User: The target is a MafI family immunity protein from Actinomycetes.

Target sequence: MEPDYFMWVAAELRELASRLRGRLSDSAERLVEEYVSVNELGLALESLVDALAEAEQPVSADERATMLALANPMGLQDEVTRALAFCPLP

Starting antibody Fv, each chain numbered sequentially: VH: QVQLVESGGGVVQPGRSLRLSCAASGFTFSSSFMHWVRQTTGKGLEWVAIISSSGDDTYYADSVKGRLTISRDNSKNTLYLQMNSLRVEDTALYYCARTPLLLTPSSDEKAIWGQGTMVTVSS VL: DIQMTQSPSTLSASVGDRVTITCRASQSVYDILAWYQQKPGKAPNLLIYKASTLESGVPSRFSGSGSGTEFTLTISSLQPDDFATYYCQQFFSSFTFGQGTRVEIK

Reply: All structures and effects here are computed predictions, not measurements.

User: What do VH Asp108→Tyr and VL Phe91→Tyr do? Asp108 has no stable contact, and Phe91 grazes target Tyr5.

Reply: The model finds this candidate about as likely to bind as the start, which stays. Tyr108 reaches target Ala65 and Tyr91 rests against Tyr5, but lost VH contacts with Trp8 and Ala69 may offset that.

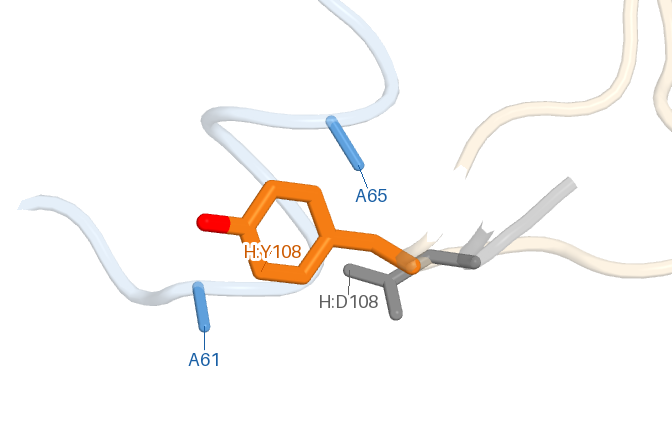
VH Asp108→Tyr near target Ala61 and Ala65, with the old side chain gray, the new orange and the target blue. Each close-up shows one of several predicted models, with close polar atoms joined by dashes; only those that persist from model to model count as bonds in the text.

User: How about VH Phe33→Leu with VL Phe95→Asn? Phe33 lies against target Trp8 and Glu12, while Phe95 brushes Trp8.

Reply: Binding becomes far less likely, by the model, which cannot place the antibody reliably. Removing both rings beside Trp8 may cost too much hydrophobic contact.

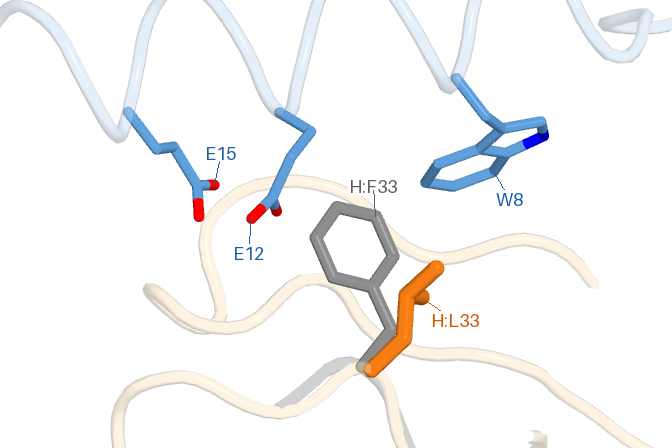
VH Phe33→Leu overlaid on the earlier pose, by target Trp8 and Glu12.

User: And VH Ser31→Pro with VH Leu102→Gly? Ser31 skims target Glu12 and Arg19; Leu102 contacts Val9, Ala69 and Leu70.

Reply: Predicted binding is essentially unchanged, so the start stays. Pro31 grazes target Asp62 and Thr66, and Gly102 holds nothing steadily. The contacts don't explain why losing leucine is tolerated.

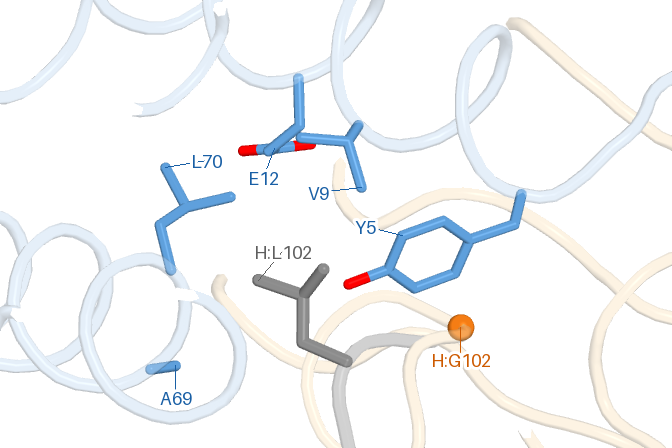
VH Leu102→Gly near target Val9, Ala69 and Leu70.

User: What if that leucine changes by VH Leu102→Ile, alongside VH Thr99→Asp, at a position without steady contact?

Reply: This candidate is far more likely to bind, by the model, and becomes the running best. Ile102 meets target Tyr5 and Ala69, and VH Thr28 and Ser31 reach Ala65. Asp99 makes no stable contact. The pair may reshape CDR-H3, but neither earns individual credit.

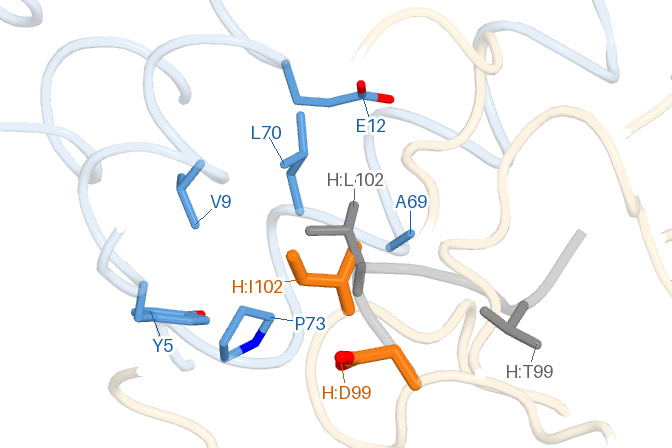
VH Leu102→Ile and Thr99→Asp near target Tyr5 and Ala69.

User: What about VH Gly55→Arg and VH Thr104→Ile? Gly55 has no steady partner, and Thr104 hydrogen-bonds to target Ala65's backbone.

Reply: The model makes binding much less likely. Arg55 reaches target Glu15, and Ile104 still touches Ala65 but has no hydroxyl for the bond. That may matter, as may VL Lys50 losing target Pro73.

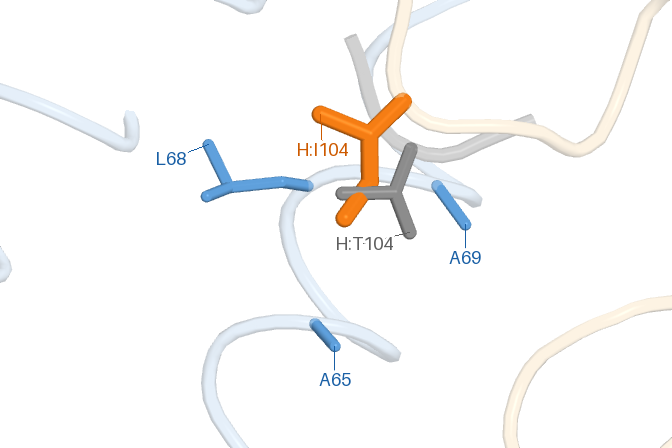
VH Thr104→Ile beside target Ala65, Leu68 and Ala69.

User: Suppose that threonine takes VH Thr104→Tyr, with VL Phe95→Met at the light contact with target Trp8?

Reply: It is far less likely to bind, by the model, and no dependable pose emerges. Tyrosine may crowd the target helix, or Phe95's ring may support the binding loops.

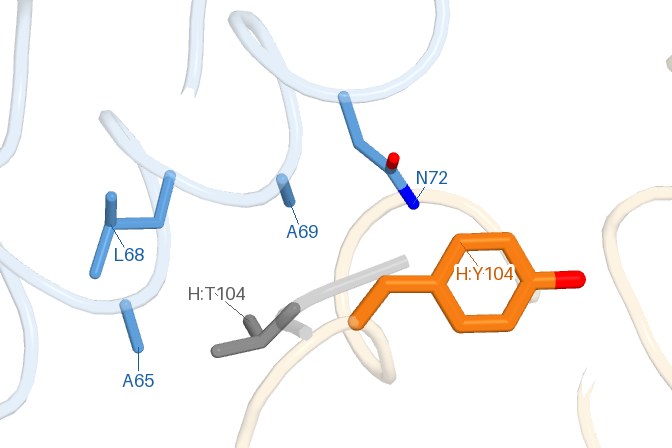
VH Thr104→Tyr near target Ala65 and Ala69.

User: How does VH Phe33→Leu fare with VH Tyr59→Trp? Phe33 contacts target Trp8 and Glu12; Tyr59 covers Glu2, Pro3 and Trp8.

Reply: The modelled chance of binding rises, making this the running best. Both keep their partners, while VH Asp99 gains a hydrogen bond to target Tyr5, and VH Ser53 one to Glu12. The broader tryptophan may complement the smaller leucine. Evidently Leu33 is tolerable in this setting.

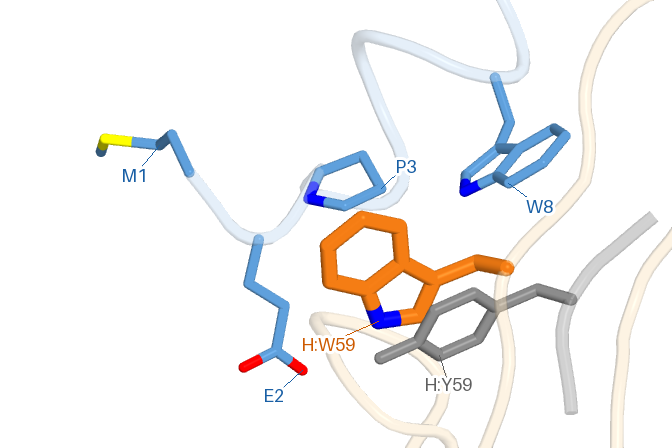
VH Tyr59→Trp beside target Glu2, Pro3 and Trp8.

User: Consider VH Ser31→Arg, Ile102→Leu and Pro105→Thr, plus VL Phe92→Tyr. Ser31 bonds to target Thr66, and Ile102 spans Tyr5, Val9, Ala69, Leu70 and Pro73. Pro105 touches Leu68, while Phe92 lies along Asp4 to Phe6.

Reply: By the model, this is less likely to bind. Tyr92 adds a hydrogen bond to target Asp4, and Thr105 meets Ala65. However, Leu102 shifts to Trp8 and Glu12, and Arg31 approaches the similarly charged Arg19. Repulsion and CDR-H3's weakened hold on Tyr5 are plausible costs.

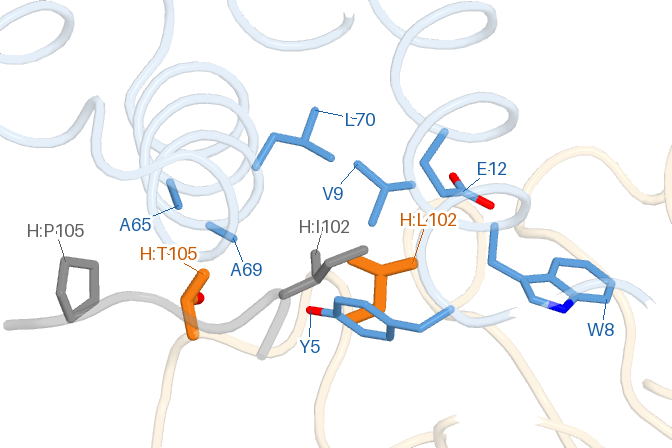
VH Ile102→Leu and Pro105→Thr near target Tyr5, Trp8 and Ala65.

User: What of VH Leu101→Val and VL Ile32→Leu? Both touch target Tyr5; Leu101 also engages Asn72 and Pro73, and Ile32 meets Phe6.

Reply: The predicted likelihood of binding holds level, and the running best stands. Both retain only Tyr5, suggesting their other contacts are dispensable.

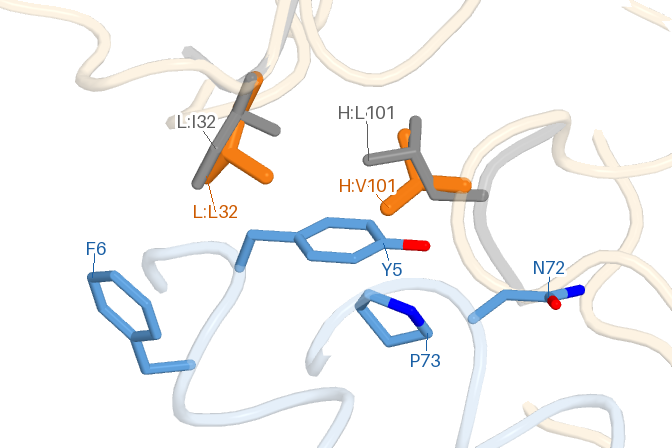
VH Leu101→Val and VL Ile32→Leu around target Tyr5 and Phe6.

User: And VL Ile32→Leu with VL Tyr49→Lys, VL Phe92→Val and VH Thr28→Asn? Ile32 and Phe92 share target Phe6, Tyr49 bonds to Asn72, and Thr28 to Asp62.

Reply: Binding is far less likely, by the model, and the pose is too uncertain to read. Leu32 was tolerated earlier, so losing the rings at 49 and 92 seems a likelier cause.

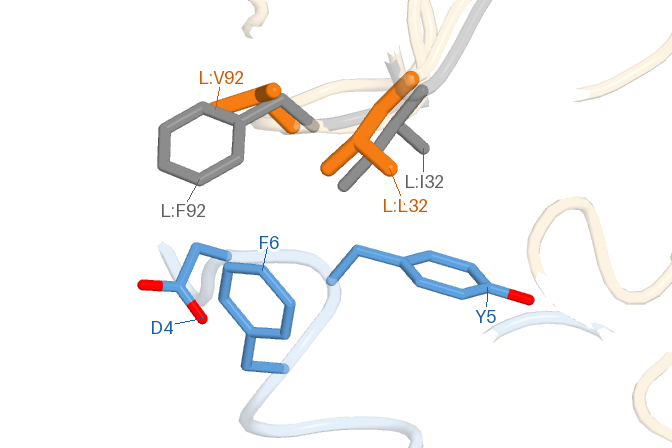
VL Phe92→Val and Ile32→Leu overlaid on the earlier pose, by target Asp4, Tyr5 and Phe6.

User: What happens with VH Thr28→Ile, Ser31→Pro and Ile102→Ser, plus VL Phe91→Met? Thr28 and Ser31 bond to target Asp62 and Thr66, Ile102 bridges Tyr5 and Ala69, and Phe91 touches Tyr5.

Reply: The model rates it less likely to bind. Ile28 and Pro31 keep their partners without hydrogen bonds, Ser102 only brushes target Ala69, and Met91 grazes Tyr5. Lost hydrophobic contact may contribute, though glycine at 102 was tolerated in the starting design.

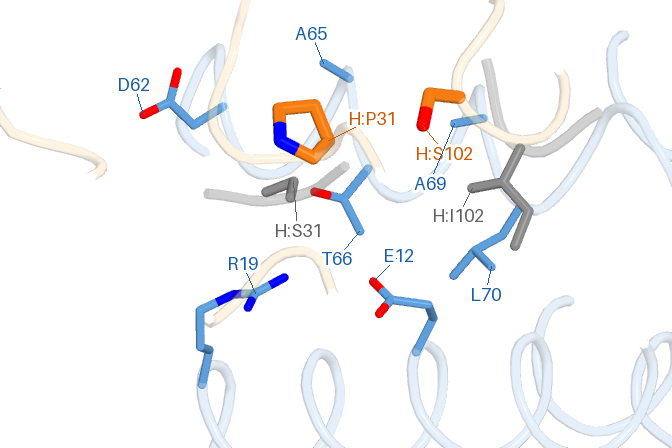
VH Ile102→Ser and Ser31→Pro near target Thr66 and Ala69.

User: How about VH Ile50→Asn and VH Trp59→Tyr? Both contact target Trp8, and Trp59 also covers Glu2 and Pro3.

Reply: The modelled chance of binding falls sharply. Asn50 still meets Trp8, but Tyr59 keeps only Pro3. A smaller ring and a polar neighbour probably shelter the target's tryptophan poorly.

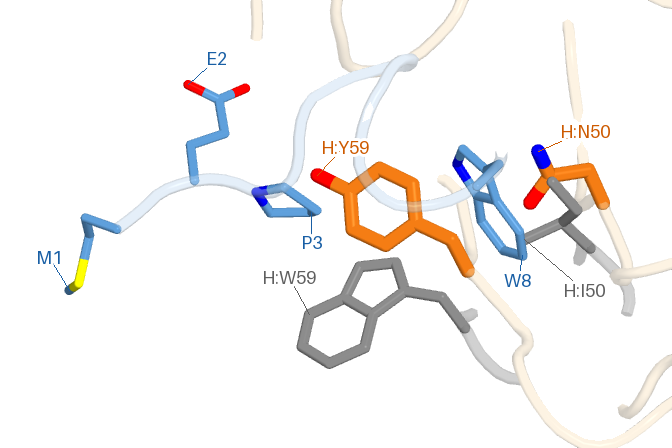
VH Trp59→Tyr and Ile50→Asn near target Pro3 and Trp8.

User: And VH Ser31→Arg with VL Ser93→Asp? These serines hydrogen-bond to target Thr66 and Glu2, respectively.

Reply: This pair is far less likely to bind, by the model, with no trustworthy placement. Each could face its own charge: Arg31 near target Arg19, and Asp93 near Glu2.

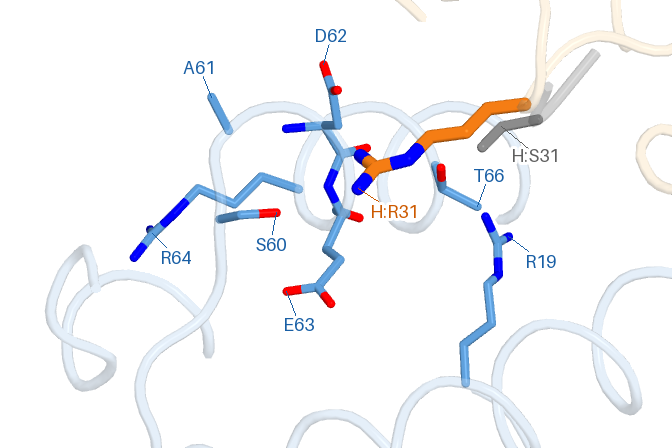
VH Ser31→Arg overlaid on the earlier pose, by target Arg19 and Thr66.

User: What follows from VH Leu33→His and VL Ile32→Tyr? Leu33 sits against target Trp8 and Glu12, and Ile32 against Tyr5 and Phe6.

Reply: Predicted binding becomes much less likely. His33 merely skims Trp8, Ala11 and Glu12, Tyr32 keeps only Tyr5, and hydrogen bonds to Thr66 and Glu12 disappear. Polar histidine may suit Trp8 less than leucine or phenylalanine.

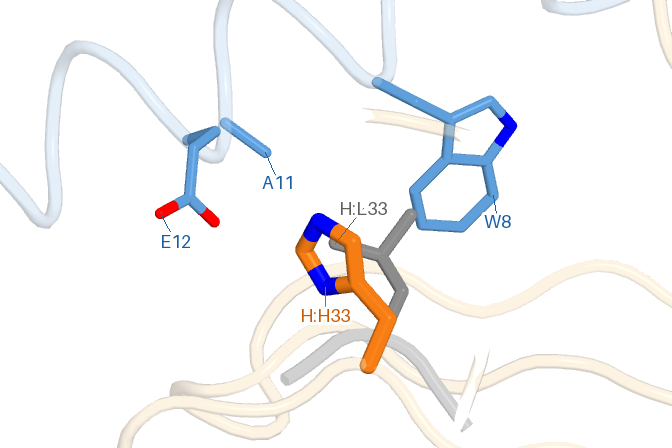
VH Leu33→His near target Trp8 and Glu12, with the old binder overlaid on the new pose.

User: What about VH Thr28→Gly and VL Tyr49→Lys, where the old residues bond to target Asp62 and Asn72?

Reply: The model considers binding far less likely. Neither replacement makes steady contact, and VH Ser31 loses target Thr66. Both candidates carrying Lys49 fare badly, hinting that the tyrosine matters, though neither isolates it.

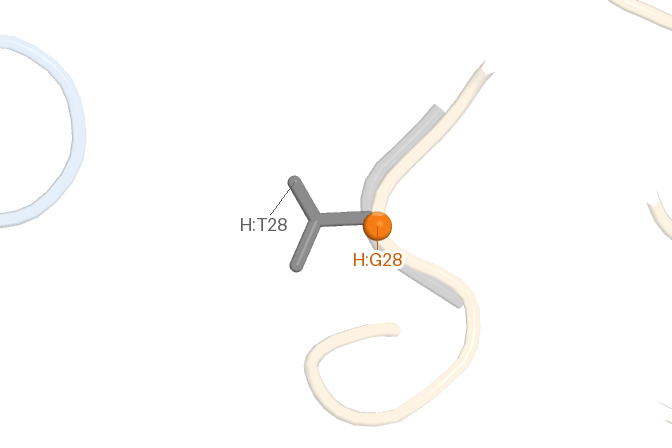
VH Thr28→Gly, with the old binder overlaid on the new pose and no target residue close enough to draw.

User: Take VH Ser31→Arg and Ser53→Asn with VL Phe92→Trp and Ser93→Glu. The serines bond to target Thr66, Glu12 and Glu2, respectively, and Phe92 lines Asp4 to Phe6.

Reply: It is much less likely to bind, by the model. Arg31, Asn53 and Trp92 keep those partners, but Glu93 trades its bond for like-charge contact with target Glu2. That repulsion may contribute, along with VH Ile102 losing its backbone bond to Tyr5.

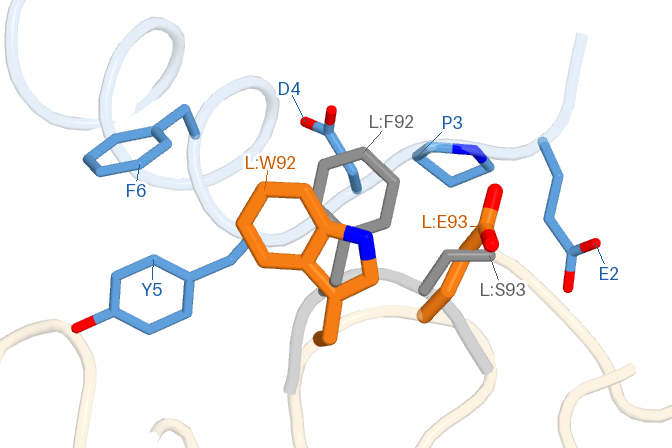
VL Phe92→Trp and Ser93→Glu along target Glu2 to Phe6.

User: And VL Phe92→Trp with VH Thr28→Pro, Leu101→Val and Leu103→Tyr? Phe92 lines target Asp4 to Phe6, and Thr28 bonds to Asp62. Leu101 engages Tyr5, Asn72 and Pro73, while Leu103 grazes Ala69 and Asn72.

Reply: By the model, binding is more likely, so this becomes the running best. Trp92 preserves the old contacts, Val101 keeps target Tyr5 and Pro73, and Tyr103's backbone bonds to Asn72. Pro28 gives up Asp62, while VH Ser30 gains a backbone bond to Arg19. Better-seated loops could explain the gain, but no mutation is isolated.

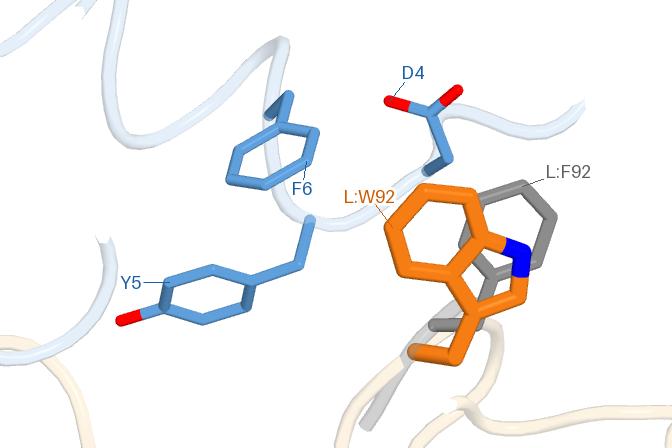
VL Phe92→Trp beside target Asp4, Tyr5 and Phe6.

User: Which design is best overall, and what does this target want?

Reply: That candidate is best, predicted far more likely to bind than the start, with a confidently modelled interface. It carries VH Pro28, Leu33, Trp59, Asp99, Val101, Ile102 and Tyr103, plus VL Trp92.

Final sequence: VH: QVQLVESGGGVVQPGRSLRLSCAASGFPFSSSLMHWVRQTTGKGLEWVAIISSSGDDTWYADSVKGRLTISRDNSKNTLYLQMNSLRVEDTALYYCARDPVIYTPSSDEKAIWGQGTMVTVSS VL: DIQMTQSPSTLSASVGDRVTITCRASQSVYDILAWYQQKPGKAPNLLIYKASTLESGVPSRFSGSGSGTEFTLTISSLQPDDFATYYCQQFWSSFTFGQGTRVEIK

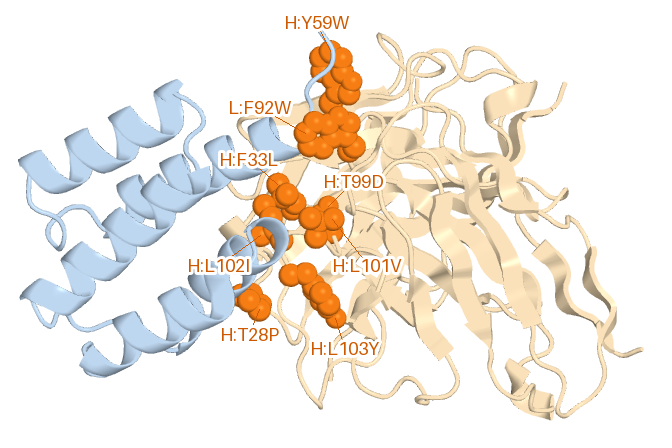
The final complex, with the target pale blue, the binder pale orange and changed side chains as orange spheres.

The predictions favor hydrophobic cover for target Trp8 from VH Leu33, Ile50 and Trp59. Around target Tyr5, they favor branched side chains at VH 101 and 102, with VH Asp99 as a hydrogen-bond partner and Ile102 extending to Val9, Ala69 and Leu70. An aromatic at VL 92 suits target Asp4 and Phe6 while bonding backbone to backbone with Tyr5.

Small hydroxyl residues suit the edges: VL Ser93 for target Glu2, VH Ser53 for Glu12, VH Ser31 for Arg19 and Thr66, and VH Thr104 for the backbone around Ala69.

Since the mutations come in groups, the cautions are tentative. The predictions favor avoiding acids at VL 93, arginine at VH 31, polar replacements at VH 33 and 50, bulk at VH 104, and loss of the rings at VL 49 and 95.